# Tuning a nanobody's interface with a YtxH domain protein

The target is a YtxH domain-containing protein from Bacteroidales, possibly a single domain of it: MENNNDPRVHIYANLDNVQDDLEKAAKERKDEIKQEAKDEINSLKDGVKDLKNEAKDSYKDYKDMKNDSDDPLAKEKISTAKEASKVVEKGIEHDYNQTKAQIEEEADRRINSIDQMLDNSK

The starting binder is a 125-residue nanobody: QVQLVESGGGSVQAGGSLRLSCAASGSTDTLNSMGWFRQAPGKEREGVAALLKKYGRTYYADSVKGRFTVSLDNAKNTVYLQMNSLKPEDTALYYCAAGRLMRSGGLEESDYKYWGQGTQVTVSA

Computed backbone of the complex, before any changes:
Amino acid sequence: MENNNDPRVHIYANLDNVQDDLEKAAKERKDEIKQEAKDEINSLKDGVKDLKNEAKDSYKDYKDMKNDSDDPLAKEKISTAKEASKVVEKGIEHDYNQTKAQIEEEADRRINSIDQMLDNSK
Amino acid sequence: QVQLVESGGGSVQAGGSLRLSCAASGSTDTLNSMGWFRQAPGKEREGVAALLKKYGRTYYADSVKGRFTVSLDNAKNTVYLQMNSLKPEDTALYYCAAGRLMRSGGLEESDYKYWGQGTQVTVSA
């Protein structure tokens, strides 16, 4: 039978509450880290779209300028510029995938570090 | 995991030039953008110049166009701000910033995760 006036009973109850609070705070922080990574990736996607559009616009401007010229090699130069534009877009997509992977890896490392600290406090 | 250290600040008379440097260290492979911001006494911090490392894009505030040039030395992981034709209104604490965003025209503070300590530029009349 527990004695509510026993100071040891109060000490054990306080330690349980502290551990519960630590676990809740850890879960909150992990959720924040996940959301921060998701938000950063979404912002990265917006930037990729803008860069791809700039590449397409640069090609279109070049094509229009060559079509208005007397250059006898205009068709070949337009075709070469089109292929170069495709290479640029593929490079942008590659850089996006690399950066996204690094954001995800960093988030995972931060989450694992929190789990390690929580396990050490038990 | 990325540290930015500015240098090159100082005092100069109007019409003079200064070159600021920002050395990046740590996990710099993921940095896609770098920029310069400034904060004058009693004012909010504002974007000055920025570049994307891989795509040759640079961006300038209207107040510094034609006078300031941002550039990058990839081998040293160092971004520079060459400031010419300096005016008293250029007096401010200048900050280097870096981020992973691939956004062009990035003069918004929210685009940058890493920040330097600042270097003072004072331009006397």

Numbering runs sequentially along each chain, without an antibody scheme. The site is helical, spanning target E40 to E54 and G91 to E106. Its acidic residues, including E40, E54, D95 and E106, surround the hydrophobic L44, V48, L51 and I92. All structures and effects on binding here are computed predictions, not measurements.

Each mutant is built on and compared with the working design, the best so far. Substitutions are always in the binder.

## L101I and S104P

In CDR3, L101 packs against target S43 and L44, and S104 hydrogen-bonds to target E54. Changing them to isoleucine and proline is expected to enhance affinity, and both substitutions are kept. I101 only grazes target L44, but P104 rests against target D50, L51 and E54. Binder M102 gains packing on target Y96, and binder R103 a hydrogen bond to the target's S43 backbone. Proline may help by stiffening the loop and covering more helix.

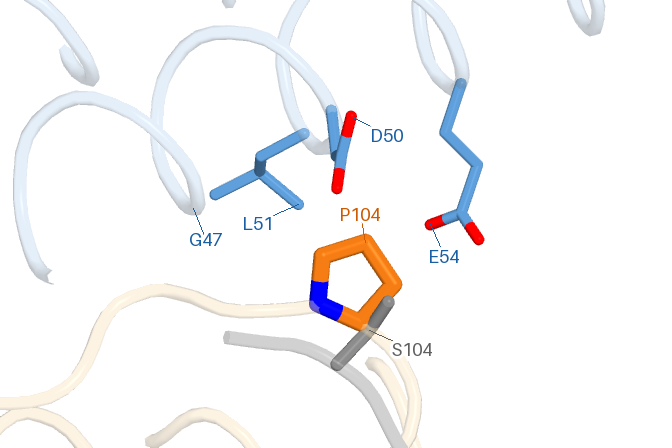
S104P beside target D50, L51 and E54, with the old side chain gray, the new one orange and target residues blue. Only one of the repeated predictions is pictured each time, with dashes for its possible hydrogen bonds; the text goes by what most predictions agree on, which may be fewer bonds.

## T30A, R57T and I101R

T30 in CDR1 packs on target T99 and Q102, hydrogen-bonding to the latter. R57 in CDR2 forms a salt bridge with target E54, while I101 grazes target L44. The mutant is far inferior by the score and has no reliable pose. Threonine cannot supply the salt bridge, and arginine may sit poorly beside a leucine.

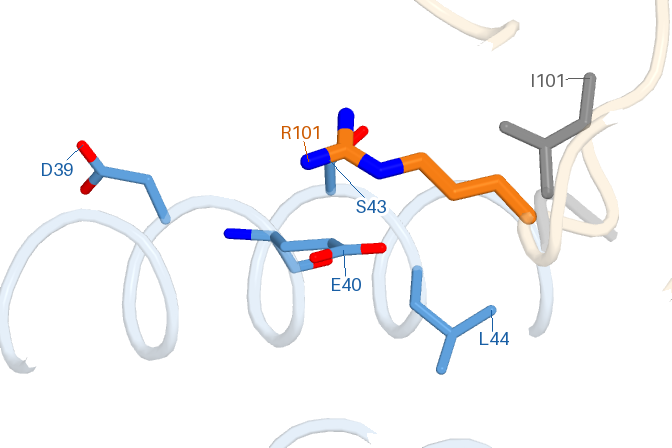
I101R overlaid on the working design's pose, near target E40, S43 and L44.

## R57K, P104V and E108S

R57 pairs with target E54, P104 lies against target D50, L51 and E54, and E108 in CDR3 has no stable contact. Predicted binding is improved, making this the working design. K57 keeps the salt bridge and adds packing on target L51, V104 retains proline's partners, and S108 stays unengaged. Binder Y59 and M102 lose contacts, so the interface alone does not explain the gain. Shedding negative charge may suit this acidic target.

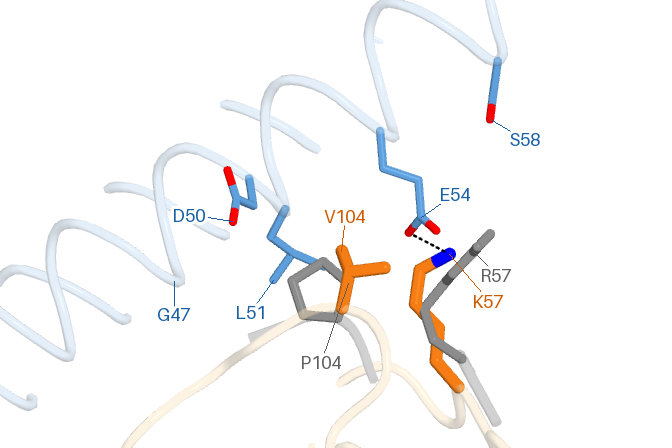
P104V and R57K with target D50, L51 and E54.

## D29N, N32S and Y55N

In CDR1, D29 brushes target Q102 and N32 hydrogen-bonds to target T99. Y55 in CDR2 packs on target I92 and hydrogen-bonds to target D95. A large predicted loss follows, with no dependable pose. The shorter side chains at 32 and 55 may fall short of their partners.

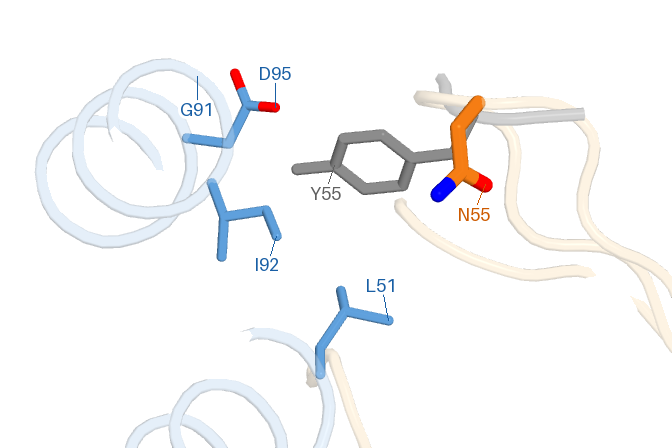
Y55N overlaid on the working design's pose, near target I92 and D95.

## L52I, I101Y and R103I

L52 in CDR2 touches target L51, I101 touches target S43 and L44, and R103 lies over target G47. Predicted binding is sharply reduced, and the placement becomes uncertain. Tyrosine may crowd the helix, while losing arginine removes a positive charge near target D46 and D50.

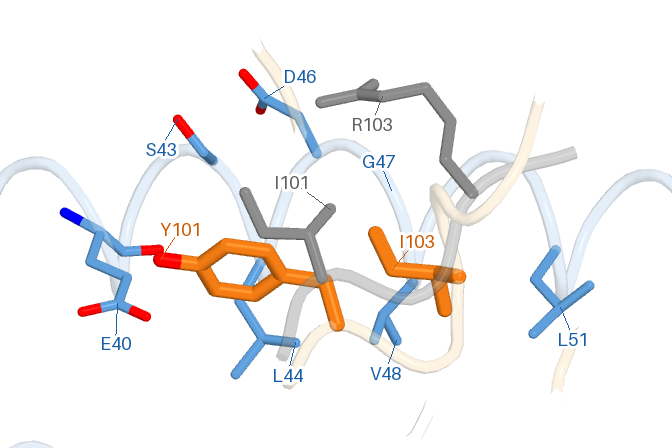
R103I and I101Y overlaid on the working design's pose, near target S43, L44 and G47.

## R103V and V104N

R103 covers target G47, and V104 covers target D50, L51 and E54. These substitutions are expected to reduce affinity greatly, and no convincing pose emerges. A branched hydrophobic residue again replaces R103, suggesting that its reach or charge matters, though asparagine may also be a poor neighbor for target L51.

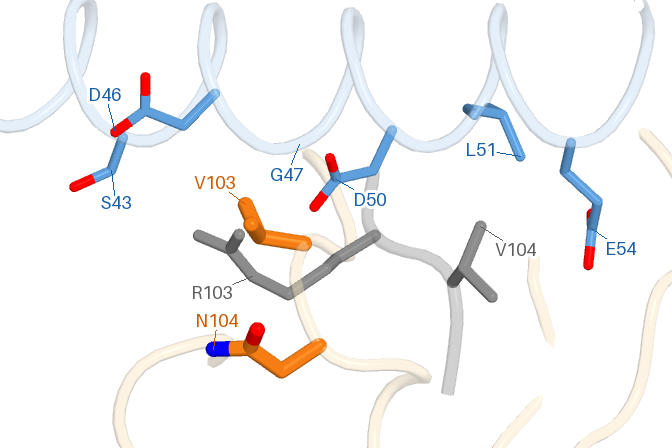
R103V and V104N overlaid on the working design's pose, near target G47, D50 and L51.

## T30I and V104A

T30 packs against target Q102, and V104 against target D50, L51 and E54. Predicted binding is essentially unchanged, so the working design stays. I30 makes only glancing contact, and A104 no longer reaches target L51. New hydrogen bonds may compensate: binder Y59 to target E54, and binder M102 to target V48 through their backbones.

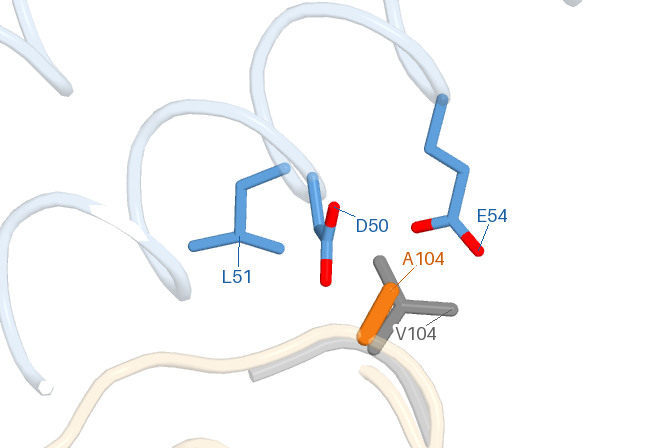
V104A beside target D50, L51 and E54.

## T30Y and Y59H

T30 rests on target Q102, while Y59 in CDR2 just reaches target E54. This mutant is inferior by the score. Y30 spreads across target Q98 and Q102, and H59 has no lasting contact. Binder K54 and M102 gain packing, but I101 loses target S43 and V104 loses target D50 and L51. The bulky tyrosine may shift the binder along the site.

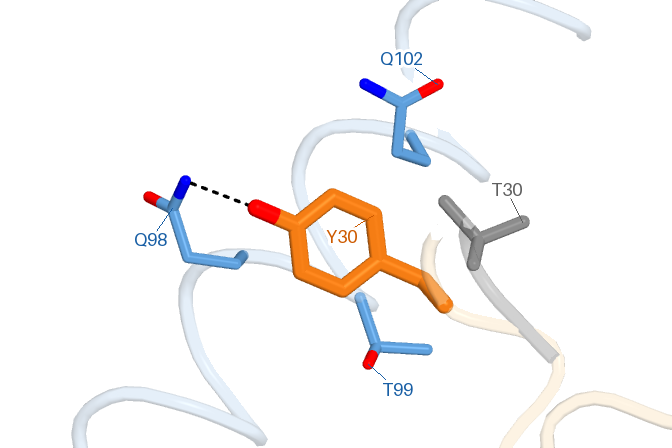
T30Y with target Q98, T99 and Q102.

## T30V, N32Y and I101Y

T30 contacts target Q102, N32 hydrogen-bonds to target T99, and I101 packs on target S43 and L44. The result is a steep predicted loss without a trustworthy pose. Aromatic rings may not fit where these smaller residues sit, and I101Y has now appeared in two such losses.

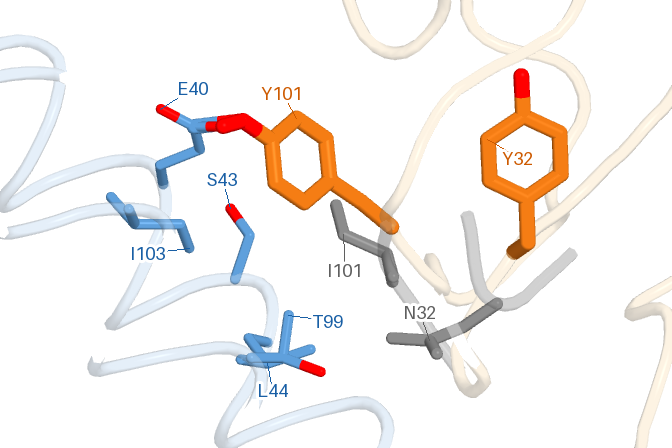
I101Y and N32Y near target S43, L44 and T99.

## L52F, Y55H and V104T

L52 meets target L51, Y55 spans target I92 and D95, and V104 lies on target D50, L51 and E54. Affinity is expected to fall markedly, and the pose is unresolved. Histidine may lack tyrosine's reach toward target D95, or phenylalanine may overfill the space beside target L51.

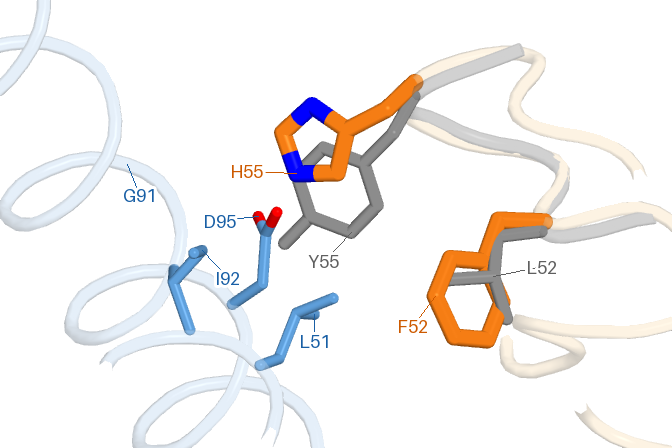
Y55H and L52F overlaid on the working design's pose, near target L51, I92 and D95.

## D29K, Y55A and K113N

D29 skims target Q102, Y55 engages target I92 and D95, and K113 in CDR3 forms a salt bridge with target E106. By the score the mutant is far inferior, with no well-defined placement. Losing the tyrosine's ring and hydroxyl, the lysine's charge, or both could account for this.

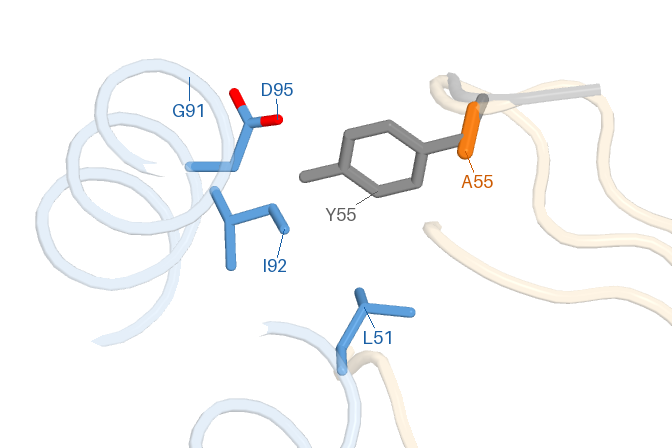
Y55A overlaid on the working design's pose, near target I92 and D95.

## T30V and I101K

T30 sits against target Q102, and I101 against target S43 and L44. Predicted binding is reduced. V30 keeps its contact, but K101 hardly touches either partner, and extra packing by binder M102 does not make up the difference. A flexible, charged side chain probably covers target L44 less well than a compact hydrophobic one.

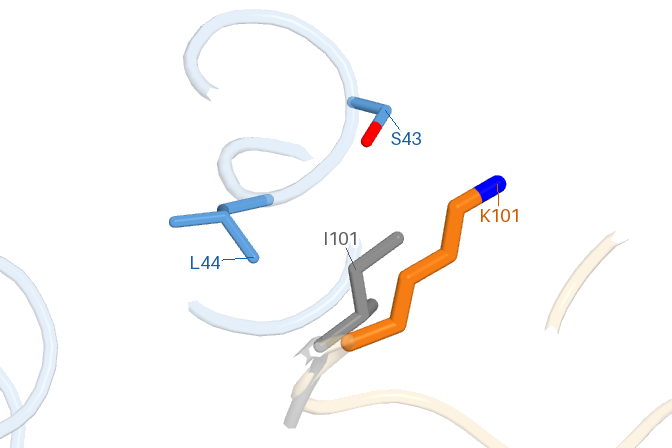
I101K beside target S43 and L44.

## L52I, K53P and V104P

L52 packs on target L51, its CDR2 neighbor K53 has no persistent contact, and V104 touches target D50, L51 and E54. The mutant is superior by the score and becomes the working design. I52 only brushes target L51, P53 makes no stable contact, and P104 keeps valine's partners. Binder Y55 gains a hydrogen bond to the target's G91 backbone, and Y59 regains one to target E54. The prolines may hold the loops in a favorable shape. Evidently L52I is tolerable here, despite its part in an earlier predicted loss.

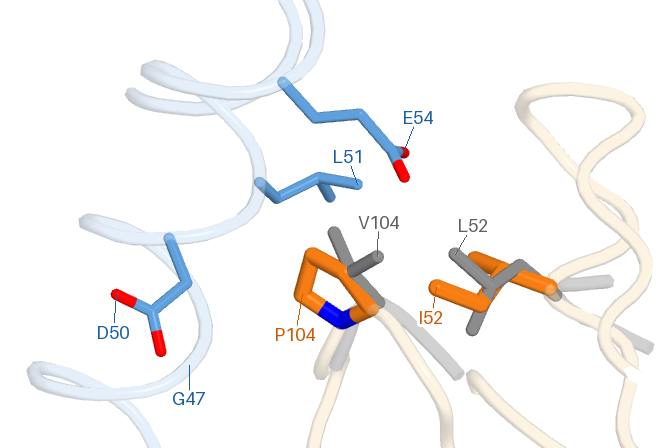
V104P and L52I with target D50, L51 and E54.

## K57F, R100G and P104R

K57 pairs with target E54, and P104 packs on target D50, L51 and E54. R100 in CDR3 forms salt bridges with target E40 and E106 and packs on target T99 and I103. The predicted loss is large. F57 lies across target L51, E54, A55 and V88, and R104 takes over the salt bridge, but G100 holds no contact. Binder N32, Y55 and Y59 also lose hydrogen bonds. The new contacts apparently cannot replace an arginine that links both helical stretches.

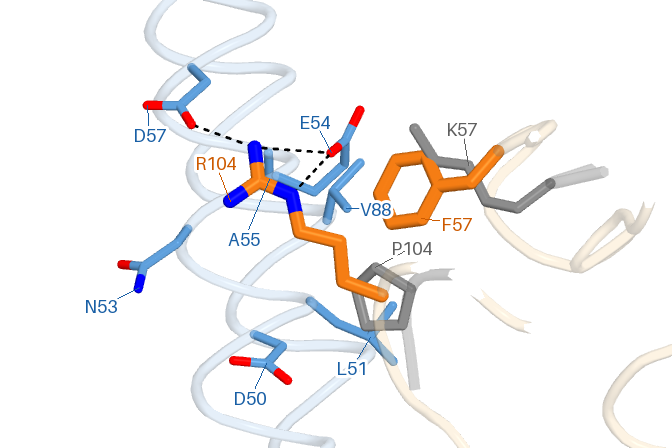
P104R and K57F with target D50, L51, E54, A55 and V88.

## T30Y and R100Y

T30 lightly touches target Q102, while R100 bridges target E40 and E106. The pair is expected to reduce affinity substantially. Y30 packs on target Q102. Y100 packs on target T99, Q102, I103 and E106 and hydrogen-bonds to E106, while binder K113 picks up a salt bridge with target E40. Since T30Y earlier accompanied a smaller loss, the missing charge at 100 is the likelier main cause.

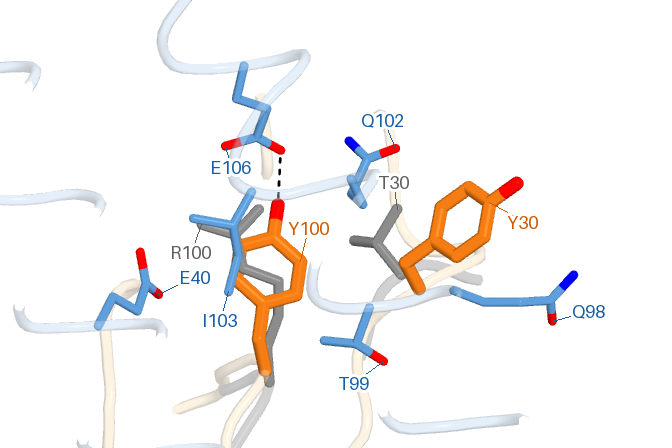
R100Y and T30Y with target E40, T99, Q102 and E106.

## K54R, K57R and S110D

In CDR2, K54 and K57 form salt bridges with target D95 and E54 respectively, while S110 in CDR3 has no stable contact. Predicted binding is about the same, and the substitutions are not kept. The arginines preserve the bridges, R54 adds packing on target D95, and D110 remains unengaged. Either basic residue seems to serve.

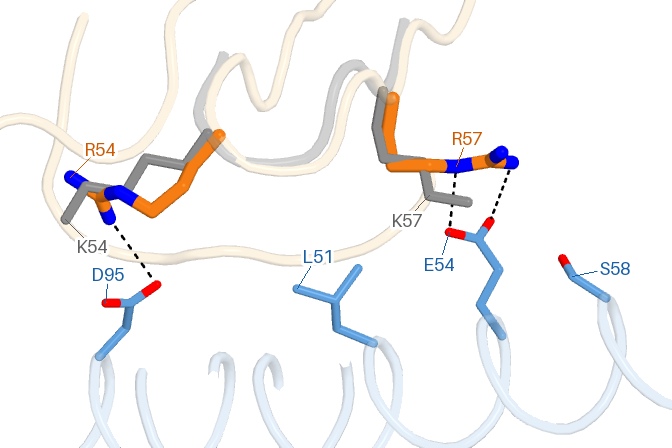
K54R and K57R with target D95 and E54.

## The final design

The best design carries L52I, K53P, R57K, L101I, S104P and E108S: QVQLVESGGGSVQAGGSLRLSCAASGSTDTLNSMGWFRQAPGKEREGVAALIPKYGKTYYADSVKGRFTVSLDNAKNTVYLQMNSLKPEDTALYYCAAGRIMRPGGLSESDYKYWGQGTQVTVSA

Its predicted binding is much improved over the start, with moderate confidence in the modelled interface.

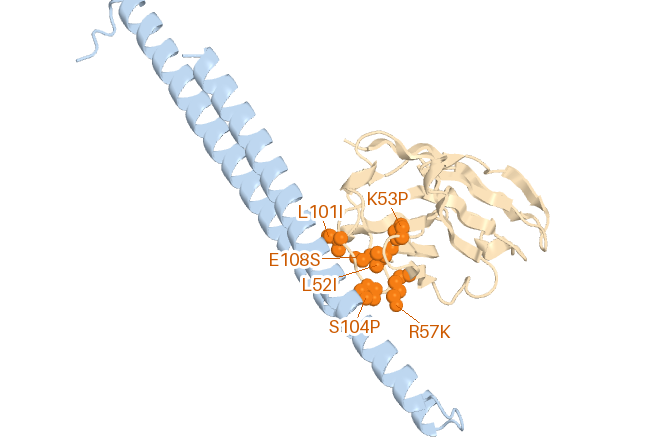
The final complex, with the target pale blue, the binder pale orange and side chains that differ from the start as orange spheres.

## What this target wants from a binder

No substitution was tested alone, so individual roles are inferred. The predictions favor positive charges facing the target's acidic residues: binder R100 between E40 and E106, K113 at E106, and lysine or arginine at binder positions 54 and 57, facing D95 and E54.

They also favor keeping binder Y55, whose ring covers target L51 and I92 while it hydrogen-bonds to target D95. Binder N32 at target T99, Y59 at target E54, and R103 over target S43 and G47 supply further polar contacts. Compact nonpolar residues suit the helix face, with isoleucine at 101 against target L44 and proline, valine or alanine at 104 near target D50 and E54. Proline at 53 may support CDR2.

The predictions argue against replacing R100, Y55 or R103, adding tyrosine at 30, 32 or 101, or putting a positive charge at 101. Extra packing is not expected to compensate for losing a well-placed charge.